# Substitutions in a minibinder against aminodeoxychorismate synthase

The target was subunit II of a bacterial aminodeoxychorismate synthase.

Target sequence: MVIIVDNYDSFTYNLVQQIGAFGEKMEVFRNDKISLDKIEKETPSHIIISPGPCTPKEAGISNDIIRYFSGKIPILGVCLGHQCIAYTYGADIIRARRLMHGKTSMIIHDGKTIYKGLSNPFMATRYHSLIVKEDSLPDCFEITARADNDEIMGIRHKVHLLEGVQFHPESFLTEEGPKLLKNFLML

Starting binder sequence: DKKLQRLFKKMYRLMKKQVKNIKDEEDRAHIEYILKKYEKNGHKATNEQLVEFFEITSDEMTEVLDDEKVKKEIESLAKQIVERYEKIKAQ

The two are predicted to dock like this:
Amino acid sequence: MVIIVDNYDSFTYNLVQQIGAFGEKMEVFRNDKISLDKIEKETPSHIIISPGPCTPKEAGISNDIIRYFSGKIPILGVCLGHQCIAYTYGADIIRARRLMHGKTSMIIHDGKTIYKGLSNPFMATRYHSLIVKEDSLPDCFEITARADNDEIMGIRHKVHLLEGVQFHPESFLTEEGPKLLKNFLML
Amino acid sequence: DKKLQRLFKKMYRLMKKQVKNIKDEEDRAHIEYILKKYEKNGHKATNEQLVEFFEITSDEMTEVLDDEKVKKEIESLAKQIVERYEKIKAQ
Repeated sequence: MVIIVDNYDSFTYNLVQQIGAFGEKMEVFRNDKISLDKIEKETPSHIIISPGPCTPKEAGISNDIIRYFSGKIPILGVCLGHQCIAYTYGADIIRARRLMHGKTSMIIHDGKTIYKGLSNPFMATRYHSLIVKEDSLPDCFEITARADNDEIMGIRHKVHLLEGVQFHPESFLTEEGPKLLKNFLML
Repeated sequence: DKKLQRLFKKMYRLMKKQVKNIKDEEDRAHIEYILKKYEKNGHKATNEQLVEFFEITSDEMTEVLDDEKVKKEIESLAKQIVERYEKIKAQ
């Protein structure tokens, strides 16, 4: 059973539909409508932290979930969720070097874990004005994906099953997205 | 919803017509590639996926087109798509 923590994302239903298409049971909770105790009682196999507006500072319980469940349950963070993962471990979240003009990028990746069997590069949707500051990323993380303009698009904890993606695997234009999400659910 | 579907078709036709007016060769090829994805797979997409697609593609096209009248037409239609979709969701 998968728990999706919804950070009030406009497109959370895309994520829910893709996970549901794999036949997985799931529960969706807003980031202000769930507790650590409730998650622990549900005994989920995986946790996904959704996209959302604002910064990690305004992401409700998402940061606490990452802190408490890292190393216990596989966690995937998408867009804002990716930023929350980095932020929770002490990285800085800054404005992207260039303001967004395009909404898609080619993603170059390391071919491991969630990226196994995906085309390299592949096209993905991005909506962000914020990015993880590369030189602030703690040594416990490795960079797993980048846009063709060298911006960080993915991170992975070296020990825990904890991964973030800055792009949107749930998007129509992210054709490899379903494979990425299925790979995550296999962890 | 028939109204939302008509808005999708209208936006696609407008964008397709305007591709030839994108001056930069790489920008034109990128937009053509994106529209081809819609042509191939759009019938399989949910309404939410297509609303997202047209928001993204309208933003990318208005960045690479020069004609301000056309840009405003694309922006207006993108707004209508979002407004119609939000109305459906609220029901």

Every structure here, and every gain, loss or tie, was computed rather than measured.

## 1. I34A

The first candidate shortened Ile34, in the binder's helix 2, which rested against the target's Leu173. The mutant's predicted binding was greatly diminished, and the starting design remained the baseline on which the next candidate was built.

No reliable placement on the target emerged, so there were no new contacts to inspect. In this starting context, the branched hydrocarbon probably supplied packing that alanine's methyl group could not replace.

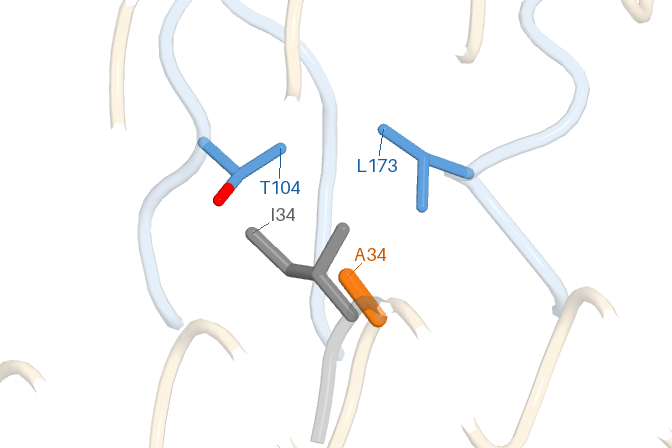
The I34A substitution, with the old side chain in gray, the new one in orange, and the target's Thr104 and Leu173 in blue. Only one of the repeated predictions is pictured each time, with dashes for its possible hydrogen bonds; some don't hold up in repeat predictions, and the text doesn't count them.

## 2. Q49S

Serine replaced the binder's Gln49, a helix 3 residue that only grazed the target's Asn14, Gln18, Glu170 and Phe172. The thing to know about Q49S is that it weakened the predicted interaction, so it was not kept.

The modelled complex was too uncertain to interpret. Serine is polar like glutamine but much shorter, which suggested that reach mattered even where contacts were light.

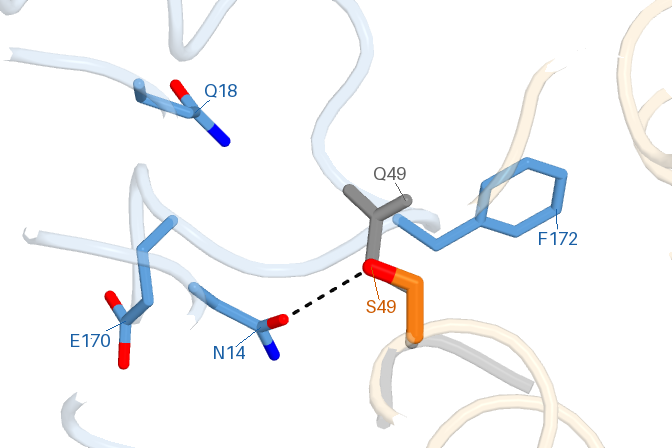
Q49S beside the target's Asn14, Gln18, Glu170 and Phe172.

## 3. Q49N

The same binder glutamine, with its glancing contacts, next became asparagine. The predicted interface after Q49N was plausibly less stable, and the baseline stood.

Again the binder could not be positioned with confidence. Asparagine retains the amide on a chain one methylene shorter, so the amide alone was apparently not enough.

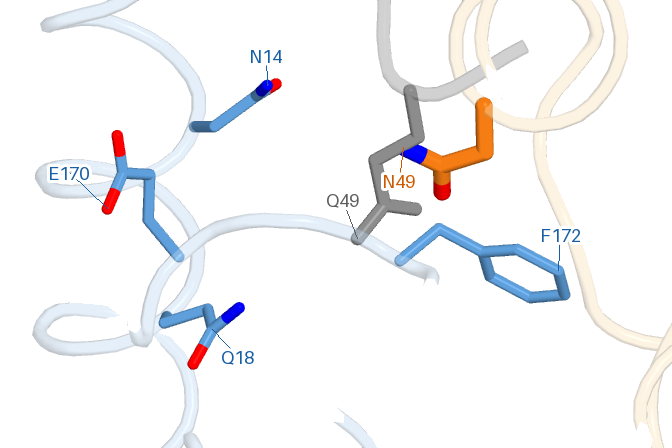
Q49N with the target's Asn14, Gln18, Glu170 and Phe172.

## 4. A45Y

The binder's Ala45, in the loop between helices 2 and 3, lay against the target's Phe172 and was changed to tyrosine. Computed binding fell sharply in this mutant, which was discarded.

The prediction gave no dependable arrangement of the two proteins. One reading was that the loop approached the target's ring closely enough to fit a methyl group but not a bulky phenol.

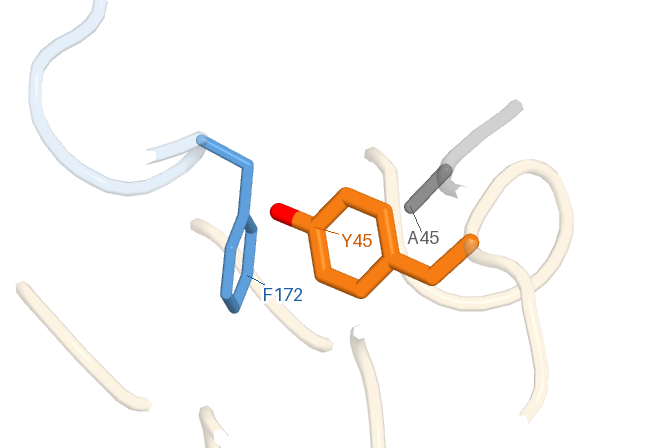
A45Y next to the target's Phe172.

## 5. I34Y/K89L

This candidate put tyrosine at the binder's Ile34, which touched the target's Leu173, and leucine at Lys89 in the binder's helix 4, which brushed the target's Ser10. Together, the substitutions weakened the modelled interaction, and neither was retained.

No trustworthy binding geometry was found. A long, flat ring may have fitted poorly in the isoleucine's place, but the loss could not be assigned to either substitution alone.

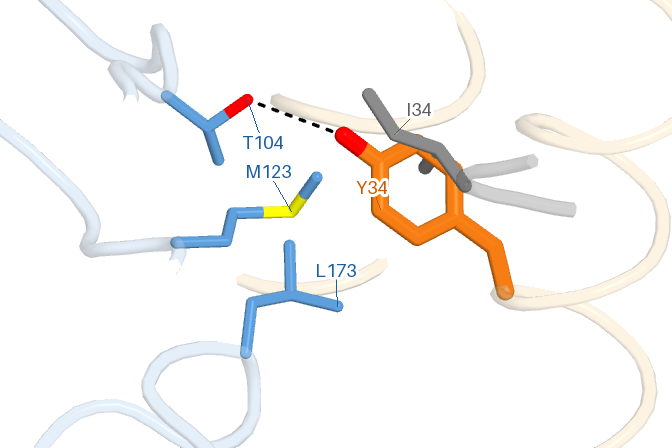
The I34Y substitution near the target's Thr104, Met123 and Leu173.

## 6. K37I

Isoleucine replaced Lys37 in the binder's helix 2, where the lysine lay along the target's Glu175 and formed a salt bridge with it. The modelled interface after K37I was plausibly more stable, and this candidate became the baseline.

Ile37 stayed in contact with the target's Glu175 and also met its Phe172. The binder's Lys40 took over the salt bridge, while its Ile56 gained contact with the target's Leu173. The likely benefit was better cover for a hydrophobic patch without giving up the neighboring charge pair.

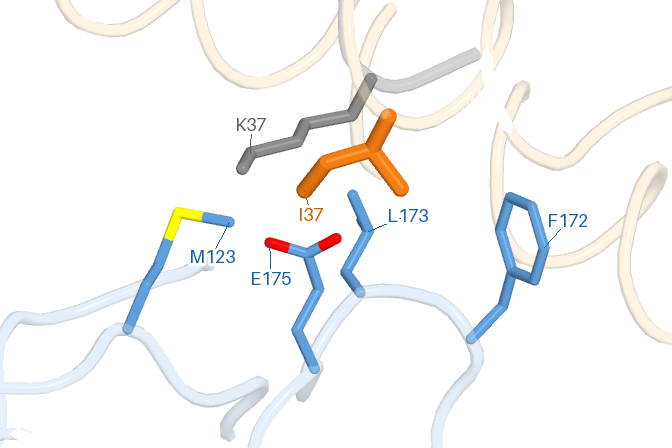
K37I among the target's Met123, Phe172, Leu173 and Glu175.

## 7. I37R

The binder's new Ile37, seated against the target's Phe172 and Glu175, was exchanged for arginine. The mutant's expected binding was diminished, so isoleucine stayed.

Arg37 touched both of those residues and added a hydrogen bond to the backbone of the target's Phe172, but the binder's Lys40 lost its salt bridge. Since lysine and arginine both trailed isoleucine, this position seemed to prefer a compact hydrophobic group to a long, charged one.

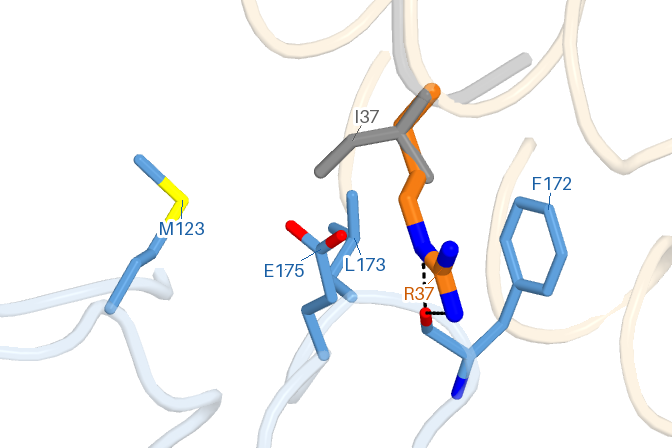
I37R with the target's Met123, Phe172, Leu173 and Glu175.

## 8. E52Y

Tyrosine was introduced at Glu52 in the binder's helix 3. The glutamate had leaned on the target's Tyr127 and Ser171, hydrogen bonding to that serine and to the backbone of the target's Phe172. What mattered about E52Y was that it severely weakened the predicted interaction, leaving the baseline unchanged.

The binder had no convincing docked position. A carboxylate can accept hydrogen bonds from several directions in a small space, an arrangement that the larger phenol probably could not reproduce.

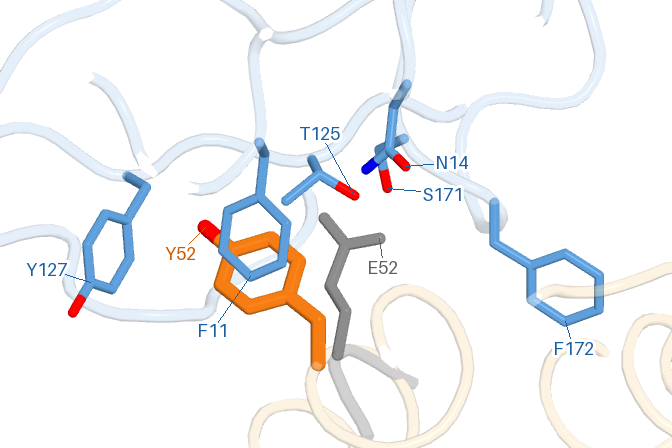
E52Y amid the target's Phe11, Asn14, Thr125, Tyr127, Ser171 and Phe172.

## 9. H30K

His30, in the binder's helix 2, hydrogen bonded to the target's Thr104 and touched its Met123 before being changed to lysine. After H30K, the computed interface was plausibly more stable, and the substitution joined K37I in the baseline.

Lys30 kept a hydrogen bond to the threonine but no longer lay against the methionine. These contacts did not explain the gain, although a flexible amine might have reached its partner at a better angle.

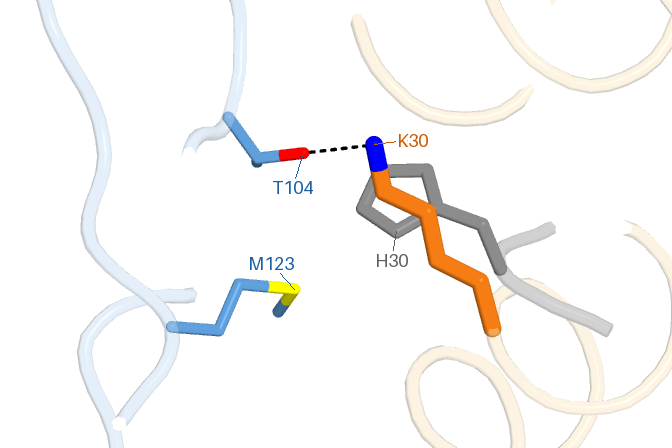
H30K beside the target's Thr104 and Met123.

## 10. Q49N

Asparagine was tried at the binder's Gln49 in the updated baseline, where the glutamine now rested on the target's Phe172. Predicted binding was greatly diminished in the mutant, and glutamine was retained.

Asn49 still touched the same ring, so the contacts offered no clear cause. Every shortening at this position had fared worse, consistent with a need for glutamine's length or for its greater tendency to form a helix.

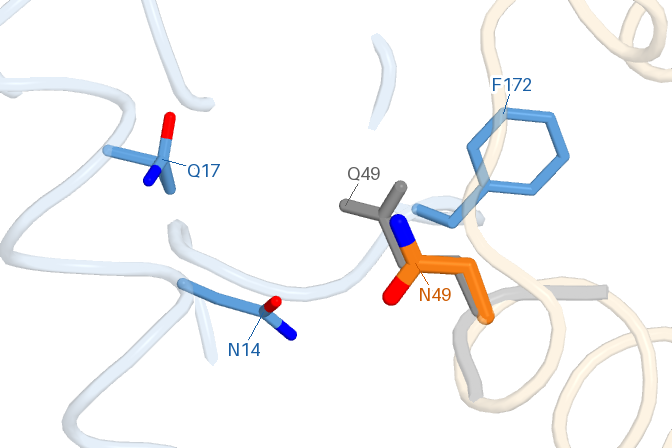
Q49N near the target's Asn14, Gln17 and Phe172.

## 11. Y33V/I34A

Two neighbors in the binder's helix 2 were made smaller together. Tyr33 had touched the target's Met123 and hydrogen bonded to its Glu175, while Ile34 had touched the target's Met123 and Leu173. The thing to know about Y33V/I34A is that it strengthened the predicted interaction, and both substitutions entered the baseline.

Val33 and Ala34 each sat against the target's Met123. The binder's Asn41 gained a hydrogen bond to the target's Glu175, the binder's Ile56 reached the target's Lys103, and the binder's Glu52 lost contact with the target's Phe11.

Smaller side chains may have let the helix settle differently. I34A alone had been very damaging in the starting design, so its effect appeared to depend on Val33, the earlier substitutions, or both. Neither member of the pair could be credited separately.

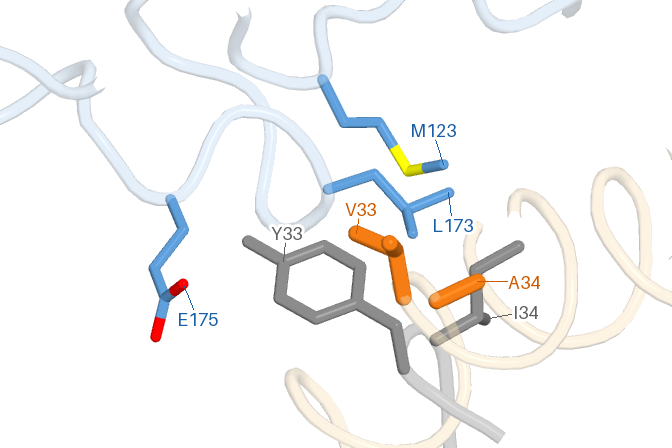
Y33V/I34A with the target's Met123, Leu173 and Glu175.

## 12. E63W

Tryptophan replaced Glu63 in the binder's helix 3, the salt-bridge partner of the target's Lys103. The predicted interface after E63W was plausibly less stable, and the candidate was set aside.

Trp63 lay against the target's His101 instead. The binder's Glu60 gained contact with the target's Gly102 and a hydrogen bond to the target backbone at Lys103, while the binder's Ile56 lost contact with that glycine. The new contacts apparently did not repay the loss of the charge pair.

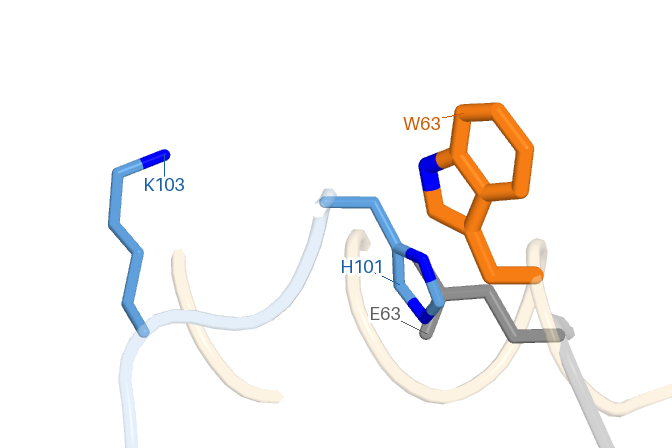
E63W beside the target's His101 and Lys103.

## 13. A29K

Ala29 in the binder's helix 2, which had no consistent contact with the target, became lysine. The mutant's modelled binding was roughly preserved, and the baseline kept alanine.

Lys29 found no lasting partner on the target either. The position probably lay far enough from the interface for added length and charge to matter little.

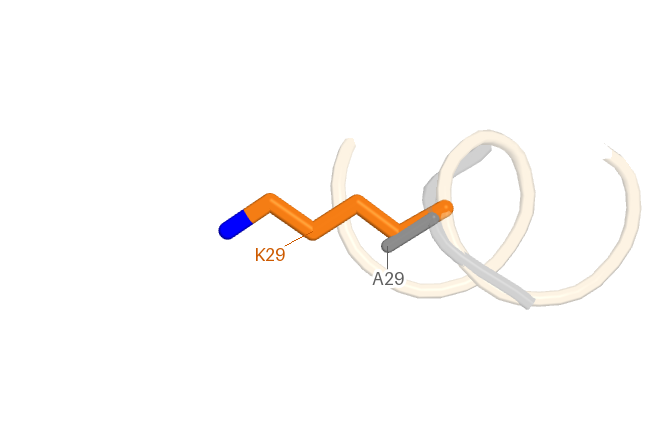
A29K, with no target residue close enough to be drawn.

## 14. Y38F

This candidate removed the hydroxyl from Tyr38 in the binder's helix 2, a residue that just skimmed the target's Phe172. Y38F left the predicted interaction essentially alone and was not carried forward.

Phe38 made the same marginal contact, suggesting that the hydroxyl contributed little. A salt bridge appeared between the binder's Asp59 and the target's Lys103, without an evident overall benefit.

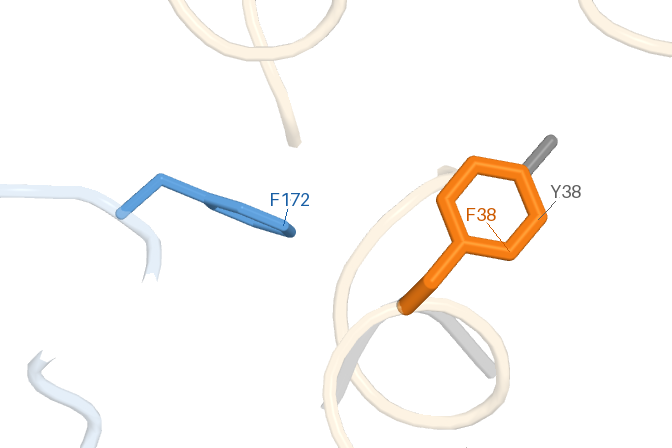
Y38F near the target's Phe172.

## 15. E52Y

Tyrosine was tried at the binder's Glu52 in the current baseline, where the glutamate both touched and hydrogen bonded to the target's Tyr127. The computed interface after E52Y was plausibly far less stable, so glutamate stayed.

Tyr52 rested on the target's Phe11 instead, and the binder's Ala34 lost contact with the target's Met123. The large losses in both backgrounds suggested that aromatic packing was a poor replacement for this glutamate's hydrogen bonding.

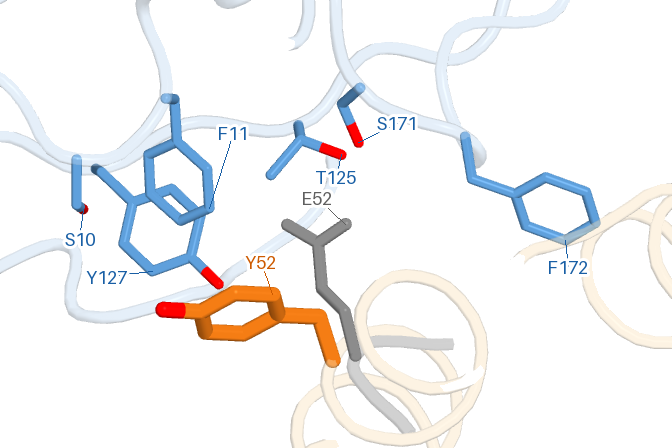
E52Y among the target's Ser10, Phe11, Thr125, Tyr127, Ser171 and Phe172.

## 16. E60V

Valine replaced Glu60 in the binder's helix 3. The glutamate had lain against the target's Lys103 and Thr104, hydrogen bonding to the threonine's backbone and side chain. The mutant's predicted binding dropped steeply, and the baseline was unchanged.

Val60 merely brushed the target's Gly102. The binder's Lys30 lost its hydrogen bond to the target's Thr104, and the binder's Ala34 left the target's Met123, although the binder's Glu48 and Glu52 picked up the target's Tyr13 and Phe11, respectively. The short, nonpolar side chain had probably removed an anchor and allowed the binder to shift.

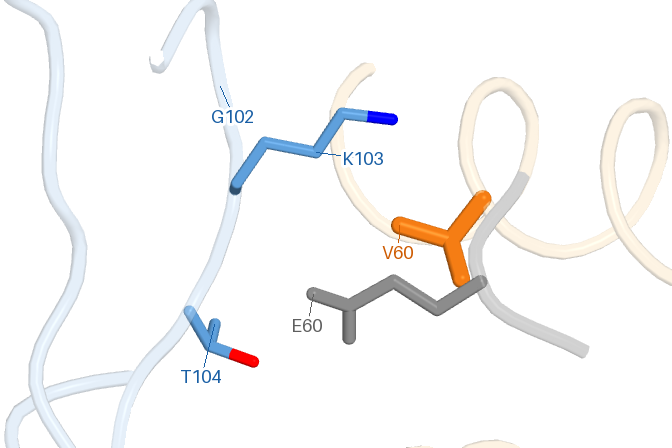
E60V with the target's Gly102, Lys103 and Thr104.

## The resulting design

The best design was candidate 11, carrying H30K/Y33V/I34A/K37I. It was predicted to bind far better than the starting design, and its interface was modelled with confidence.

Final binder sequence: DKKLQRLFKKMYRLMKKQVKNIKDEEDRAKIEVALKIYEKNGHKATNEQLVEFFEITSDEMTEVLDDEKVKKEIESLAKQIVERYEKIKAQ

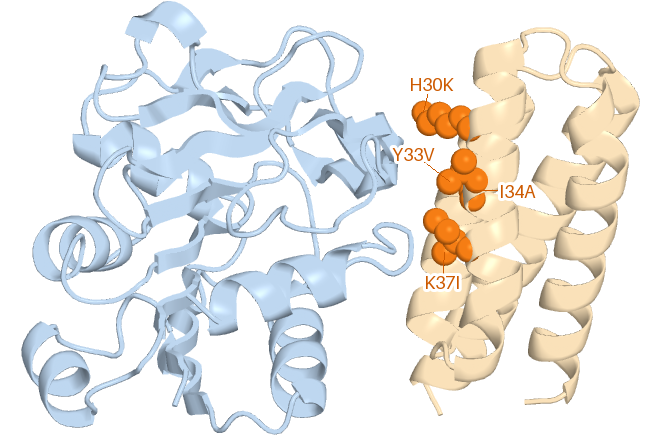
The whole final complex, with the target in pale blue, the binder in pale orange, and side chains that differ from the start as orange spheres.

## What the target wanted from a binder

The predictions favored hydrophobic cover over the target's Phe172 and Leu173. Isoleucine served better than lysine or arginine at binder position 37, alongside the binder's Leu50, Phe53 and Ile56, which were never varied. The binder's small Ala45 and longer Gln49 also bordered this patch. Against the target's Met123, the compact binder pair Val33 and Ala34 was favored, though tested together only with Lys30 and Ile37 already present.

Around that core, the predictions favored well-placed polar groups. The binder's Glu60 and Lys30 hydrogen bonded to the target's Thr104, and the binder's Glu52 to the target's Tyr127. The binder's Glu63 and Lys40 supplied opposite charges for the target's Lys103 and Glu175, respectively.

The binder changes to avoid were trading Glu52 or Glu63 for an aromatic ring, replacing Glu60 with a short hydrophobic residue, adding bulk at Ala45, shortening Gln49, and trimming Ile34 alone in the starting sequence.